A minibinder and its variants against a Paenibacillus DUF4157 domain-containing protein

The starting design was a helical minibinder of 81 residues, modelled against a DUF4157 domain-containing protein from Paenibacillus. All structures and binding outcomes described here were computed, not measured.

Target sequence: MQLRHVDKVAGDAGIGLKGVKIEIVRDAELVGKDLYGWADPKGNRIVLYPDAFSSKENLVKTLGHERIHIYQTKVFGKPQDPETLLEYEKGAYGSESSWWEYYQRRER

Starting binder sequence: MSKKEKLRVLREFLEFLKGFGEEEFNKGFALNLFAEMLIKKDISPEDKEELAKLFWNFVMNQPGKISIKQIEEFIKKVKAA

Computed backbone of the complex, before any changes:
């Protein structure tokens, strides 16, 4: 059920998940810890934690954020220094409002 | 950036990681989470860069995974410096 929900939400947000593995962590002790998601680009995988599902907005933003990390690593490689790591994070974080605005238009 | 402020941020991150109930973490996972925390903080870009370099250098000098205990020892070293 949750995977179909993730696929639907991603599609409505314009987030391409073709070939991307989605792992959902169902650990109740992580609820409220402000842990949303993580990207494993080598495994072409996004991990979603409980707080990602706290709202549609958080799910969309998390999916978009982690998808950008997969793109960044695939195109530009793993960060080789802390400055590049911050730049990748800035880019992914900065994209979040755009994914959410597009989702809202599609949802009507 | 003051030593007091460095310690505050590092301790905040340590407590965040402890919340997972795990003793060890993939280095990339820890580095990404630290960077994510830094981007959201209301501190100067220069201070963010300084902290990112500090934590990166620490993590990259550890063999294998990064542990809660290693981070605690690192914080003690930062305090003692």
């Amino acid at each position: 059920m949750q995977l179909r929900h993730v696929d639907k939400v991603a599609g409505d947000a314009g987030i391409g998940l073709k070939g991307v593995k989605i792992e959902i962590v169902r650990d109740a002790e992580l609820v409220g810890k402000d842990l949303y998601g993580w990207a494993d680009p080598k495994g072409n995988r996004i991990v979603l934690y409980p707080d990602a599902f706290s709202s549609k907005e958080n799910l969309v933003k998390t999916l978009g954020h982690e998808r950008i990390h997969i793109y960044q690593t695939k195109v530009f490689g793993k960060p080789q220094d802390p400055e590049t790591l911050l730049e990748y994070e800035k880019g992914a974080y900065g994209s979040e409002s755009s994914w959410w605005e597009y989702y809202q238009r599609r949802e009507r | 950036m003051s030593k007091k402020e460095k310690l505050r941020v590092l301790r905040e991150f340590l407590e965040f990681l402890k919340g997972f109930g795990e003793e060890e973490f993939n280095k990339g996972f820890a580095l990404n989470l630290f960077a994510e925390m830094l981007i959201k903080k209301d501190i100067s870009p220069e201070d963010k860069e300084e902290l990112a370099k500090l934590f990166w250098n620490f993590v990259m000098n550890q063999p294998g995974k990064i542990s809660i205990k290693q981070i605690e020892e690192f914080i003690k070293k930062v305090k003692a410096a």

The binder's second helix supplied much of the interface. Its Phe29 and Leu33 rested on target Trp38 and Leu35, while its Ala35, Glu36, Leu38, Ile39 and Lys40 lay along the target helix bearing Leu85, Leu86, Glu89 and Tyr93. From the first helix, Phe20 reached target Leu30 and Leu35, and the third helix covered the region around target Pro82. Each variant was made by mutating the incumbent, the best binder so far, and was compared with it.

The Leu31Phe variant was predicted to lose much of its affinity. Leu31, in the second helix, had only grazed target Leu85, and with phenylalanine the binder could not be placed reliably. The light contact may not have meant there was room for a rigid ring.

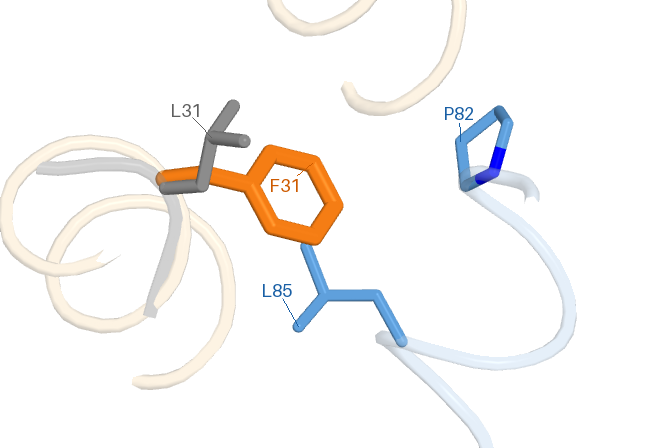
Leu31Phe overlaid on the earlier pose near target Pro82 and Leu85, with the old side chain gray, the new one orange and target residues blue. Throughout, dashed lines are the polar contacts of just the one model drawn; some don't hold up in repeat predictions, and the text doesn't count them.

The binder bearing Ala35Phe/Trp56Asn was modelled to engage the target far less tightly than the incumbent. Ala35 had sat against target Leu85 and Glu89, and Trp56, in the third helix, had spread across target Gln80, Asp81, Pro82 and Leu85. No dependable pose emerged. Crowding at one site and lost aromatic surface at the other were both plausible causes.

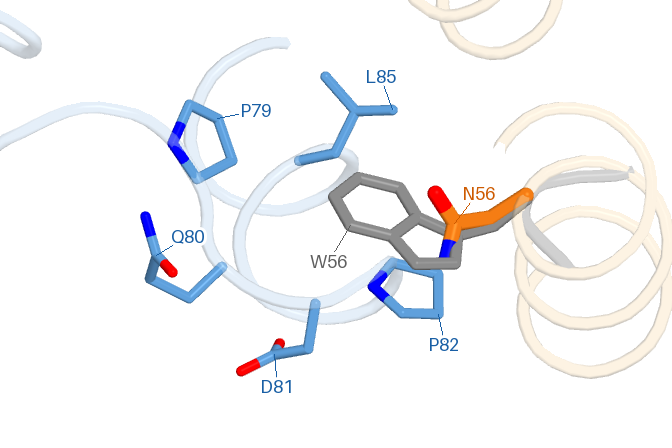
Trp56Asn overlaid on the earlier pose, with target Pro79 to Pro82 and Leu85.

For Glu36Tyr, predicted affinity fell. Binder Glu36 had lain against target Glu89, placing two negative charges together. Tyrosine removed that charge but left the binding mode uncertain, suggesting that a bulky neutral ring was a poor way to relieve the repulsion.

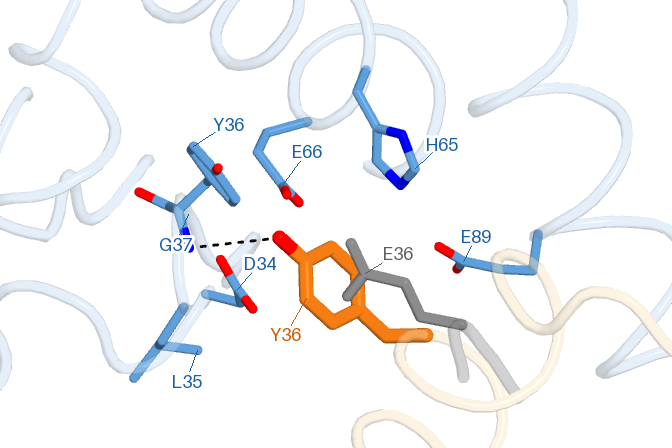
Glu36Tyr with target Gly37, His65, Glu66 and Glu89.

For Ile39Met, the computed verdict was unfavorable. Ile39 had nestled among target Leu86, Glu89, Lys90 and Tyr93, whereas the methionine variant had no trustworthy placement. A compact, branched side chain may have fitted this helical surface better than a flexible one.

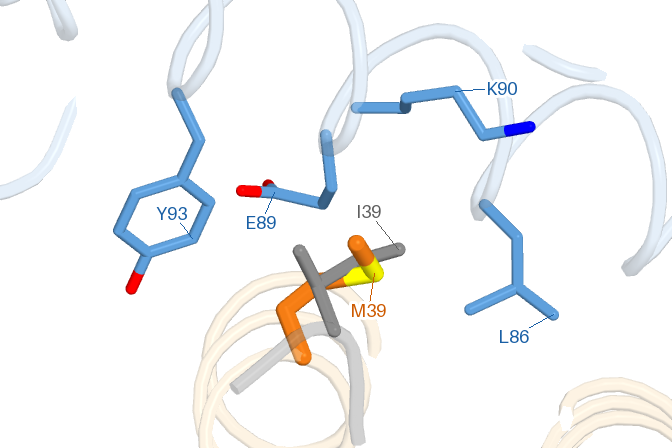
Ile39Met with target Leu86, Glu89, Lys90 and Tyr93.

The Ala52Lys form was predicted to grip the target far less tightly. Ala52, in the third helix, had touched target Leu86. Lysine gave no clear pose, perhaps because it brought a long, charged side chain into a close hydrophobic contact. The starting design remained the incumbent.

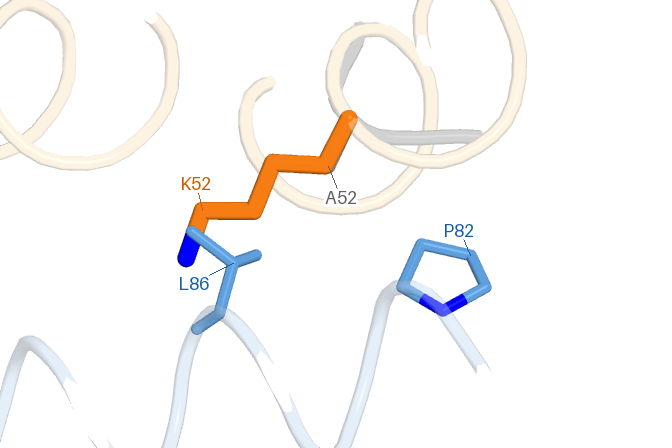
Ala52Lys overlaid on the earlier pose, with target Pro82 and Leu86.

The Asn32Gln variant gained predicted affinity and became the incumbent. Asn32, in the second helix, had scarcely reached target Trp38, Leu85 and Glu89. Glutamine lay against target Trp38 and hydrogen-bonded to target Glu66, and binder Asn26 also settled on that tryptophan. The extra methylene probably gave the same amide group the reach it needed.

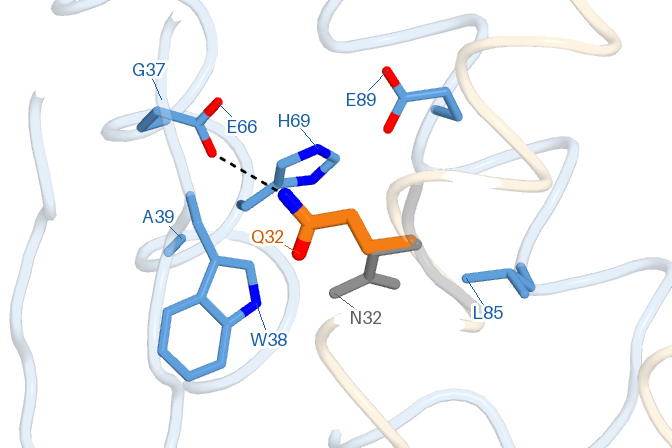
Asn32Gln with target Trp38, Glu66, Leu85 and Glu89.

With Ala35Tyr, the binder was expected to engage far less tightly than the incumbent. Alanine's fit against target Leu85 and Glu89 gave way to an uncertain pose. Here an aromatic ring at this position was harmful on its own, probably because the two helices approached too closely to admit it.

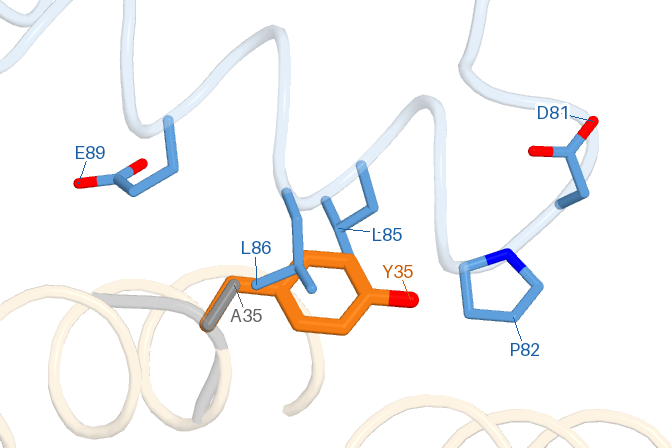
Ala35Tyr overlaid on the earlier pose, with target Leu85, Leu86 and Glu89.

For Gly28Asp, predicted affinity rose, and the mutation was carried forward. Gly28, early in the second helix, had only brushed target Trp38, while aspartate formed a salt bridge with target Lys78. This pairing apparently outweighed the loss of contacts from binder Asn26 to target Trp38 and from binder Phe29 to target Tyr49.

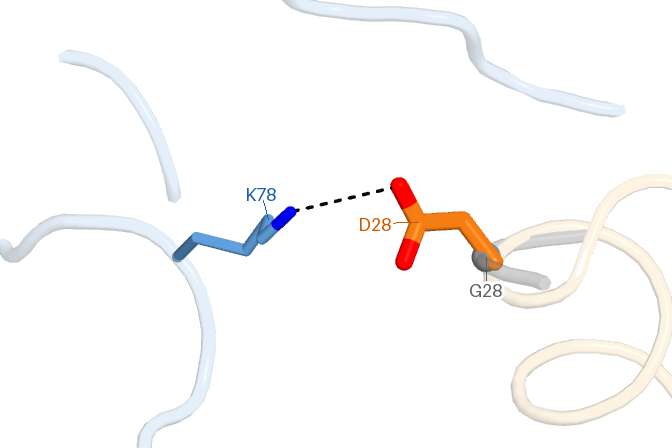
Gly28Asp with target Lys78.

The computed verdict on Glu36Arg was favorable, making it the new incumbent. Where glutamate had faced the like charge of target Glu89, arginine formed salt bridges with target Glu66 and Glu89. It also lay against target His65 and hydrogen-bonded to that residue and to the backbone of target Gly37. Elsewhere, binder Phe16 met target Asp34, and binder Asp28 met target Pro41. Set beside the tyrosine result, this suggested that the acidic site rewarded a complementary charge where a neutral ring had not sufficed.

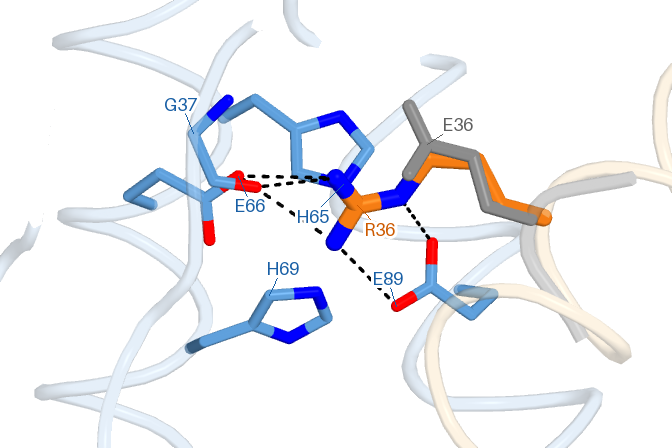
Glu36Arg with target Gly37, His65, Glu66 and Glu89.

The Phe29Val form had a weaker modelled grip. Phe29 had spanned target Leu35, Trp38 and Tyr49, of which valine kept only Trp38. Binder Phe20 shifted from target Leu30 to Trp38 and Tyr49, among other rearrangements, but these evidently did not make up for the missing ring.

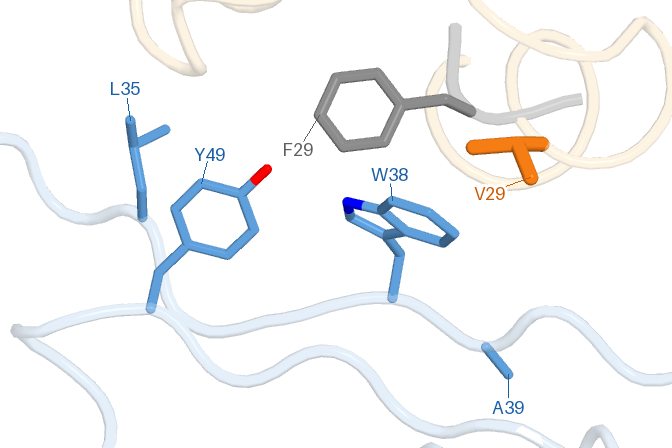
Phe29Val with target Leu35, Trp38 and Tyr49.

The Ala35Leu/Lys53Arg variant lost a great deal of predicted affinity. At binder position 35, leucine kept target Leu85 but traded Glu89 for Leu86. In the third helix, Arg53 retained lysine's contact with target Pro82 and added a salt bridge to target Glu83. Meanwhile, binder Arg36 stopped resting on target His65. Given Ala35Tyr, the bulkier leucine was the likelier cause, although neither mutation was tested alone.

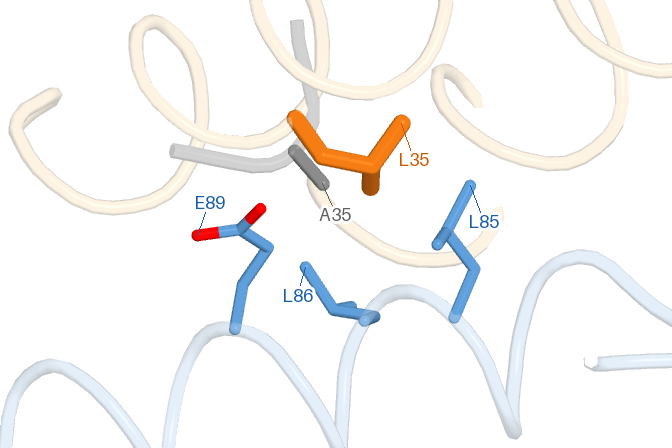
Ala35Leu with target Leu85, Leu86 and Glu89.

The binder bearing Leu33Pro was predicted to engage far less tightly than the incumbent. Leu33 had leaned on target Leu35, whereas proline found no lasting partner. Proline also lacks the backbone hydrogen needed for helical hydrogen bonding, so it may have distorted the second helix.

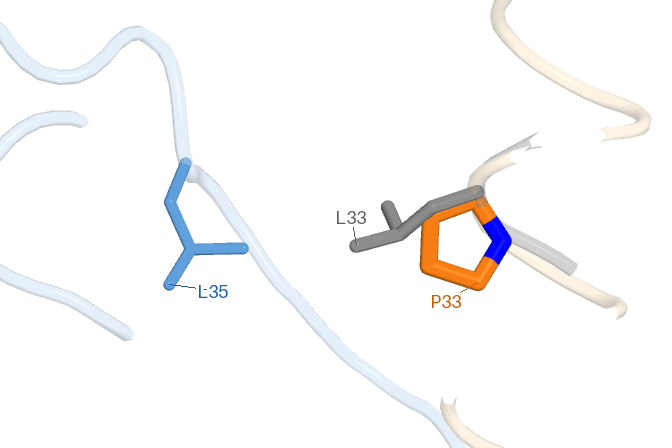
Leu33Pro with target Leu35.

For Asp28Pro, computed affinity fell steeply. Aspartate's salt bridge to target Lys78 and its contact with target Pro41 disappeared with nothing stable in their place, and binder Leu31 left target Leu85. Proline is often tolerated near the start of a helix, so the lost charge pair may have mattered more than backbone strain.

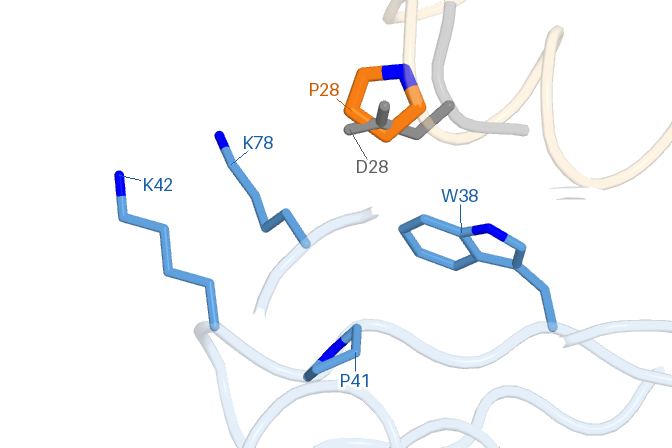
Asp28Pro with target Trp38, Pro41, Lys42 and Lys78.

For Phe20Thr/Glu49Leu, the predicted verdict was favorable, and both mutations joined the incumbent. Phe20 had covered target Leu30, Lys33 and Leu35, while threonine only skimmed the two leucines. In the third helix, Glu49 had hardly reached target Leu86, but leucine fitted against target Pro82, Glu83 and Leu86. Binder Phe16 moved from target Asp34 to Leu35, and binder Asp28 came near the like charge of target Asp40. The new hydrophobic packing could explain the gain, but the two mutations' contributions were not separated.

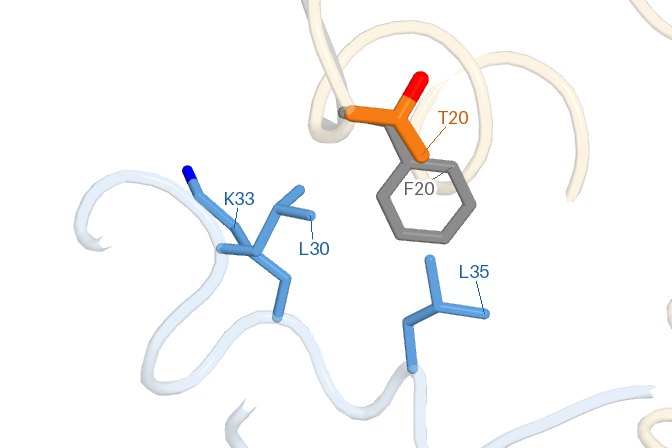
Phe20Thr with target Leu30, Lys33 and Leu35.

The Leu49Phe form was modelled to grip about as tightly as the incumbent, so leucine stayed. Phenylalanine kept the contacts with target Pro82 and Glu83 but lost Leu86. The site appeared to accept either hydrophobic residue, with no reward for extra size.

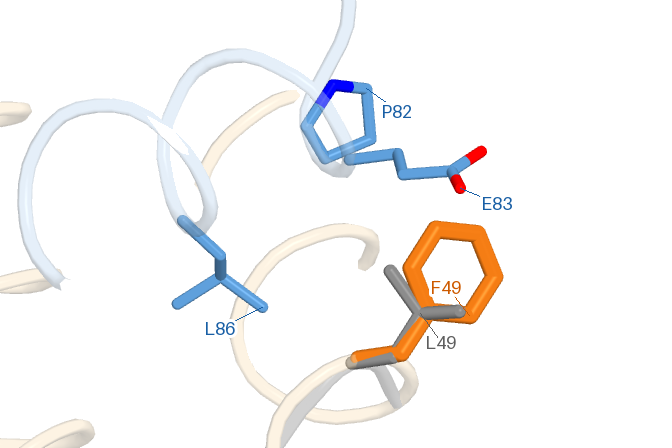
Leu49Phe with target Pro82, Glu83 and Leu86.

The Asn26Lys/Asp28Tyr variant suffered a large loss of predicted affinity. Lys26, in the loop before the second helix, kept asparagine's contact with target Trp38 but put a positive charge near target Arg45. Tyr28 lay against target Lys78 and Pro79 and hydrogen-bonded to the latter's backbone, at the cost of the salt bridge. Binder Phe29 and Leu33 both left target Leu35, and binder Gln32 lost a hydrogen bond to the backbone of target Ala39. Either the new repulsion or the missing charge pair could have contributed.

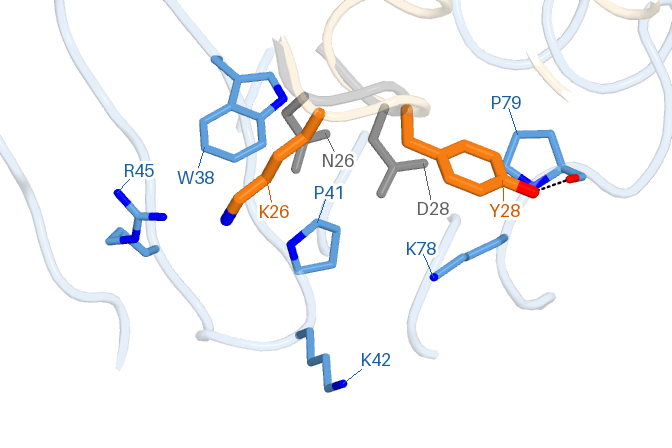
Asn26Lys/Asp28Tyr with target Trp38, Arg45, Lys78 and Pro79.

The binder bearing Asp28Ile was expected to engage far less tightly than the incumbent. Isoleucine held neither target Lys78 nor Pro41, and contacts from binder Leu33 to target Leu35 and from binder Trp56 to target Pro79 also lapsed. Escaping the negative charge of target Asp40 seemed poor compensation for losing the salt bridge.

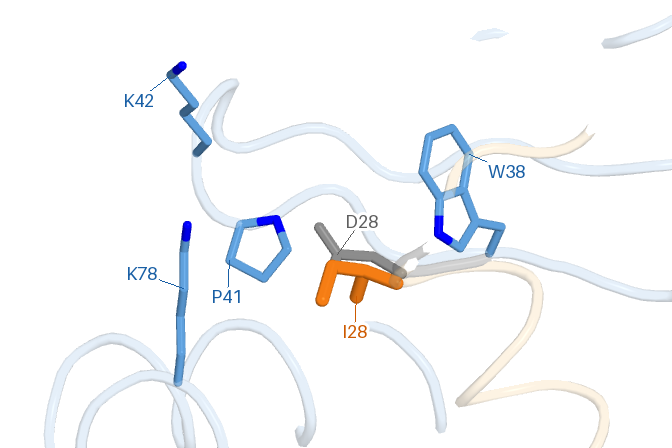
Asp28Ile with target Trp38, Pro41, Lys42 and Lys78.

The best design overall carried Phe20Thr/Gly28Asp/Asn32Gln/Glu36Arg/Glu49Leu. It was predicted to bind far better than the starting design, with a confidently modelled interface.

Final binder sequence: MSKKEKLRVLREFLEFLKGTGEEEFNKDFALQLFARMLIKKDISPEDKLELAKLFWNFVMNQPGKISIKQIEEFIKKVKAA

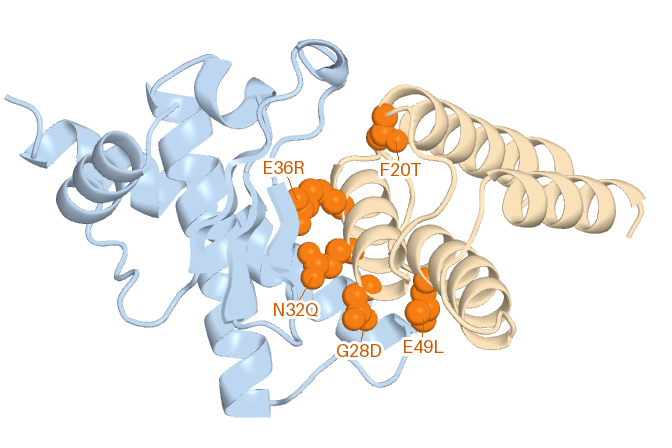
The final complex, with the target pale blue, the binder pale orange and side chains that differ from the start as orange spheres.

Against this target, the predictions favored a second helix with well-matched polar residues. These were aspartate at binder position 28 for target Lys78, arginine at 36 for target Glu66 and Glu89, and glutamine at 32, which in the final design hydrogen-bonded to the backbone of target Ala39. Around them, the favored binder had hydrophobic side chains of suitable size: phenylalanine at 29 for the patch around target Trp38, leucine at 31 and 33, a small alanine at 35 and a branched isoleucine at 39. Its third helix covered the surface around target Pro82 and Leu86 with leucine or phenylalanine at 49, alanine at 52 and tryptophan at 56, though that tryptophan was never changed alone.

The predictions argued against added bulk at binder positions 31 and 35, lysine at 52, valine at 29, methionine at 39 and proline at 33. They also disfavored glutamate or tyrosine at 36, and every neutral replacement tried for the aspartate at 28.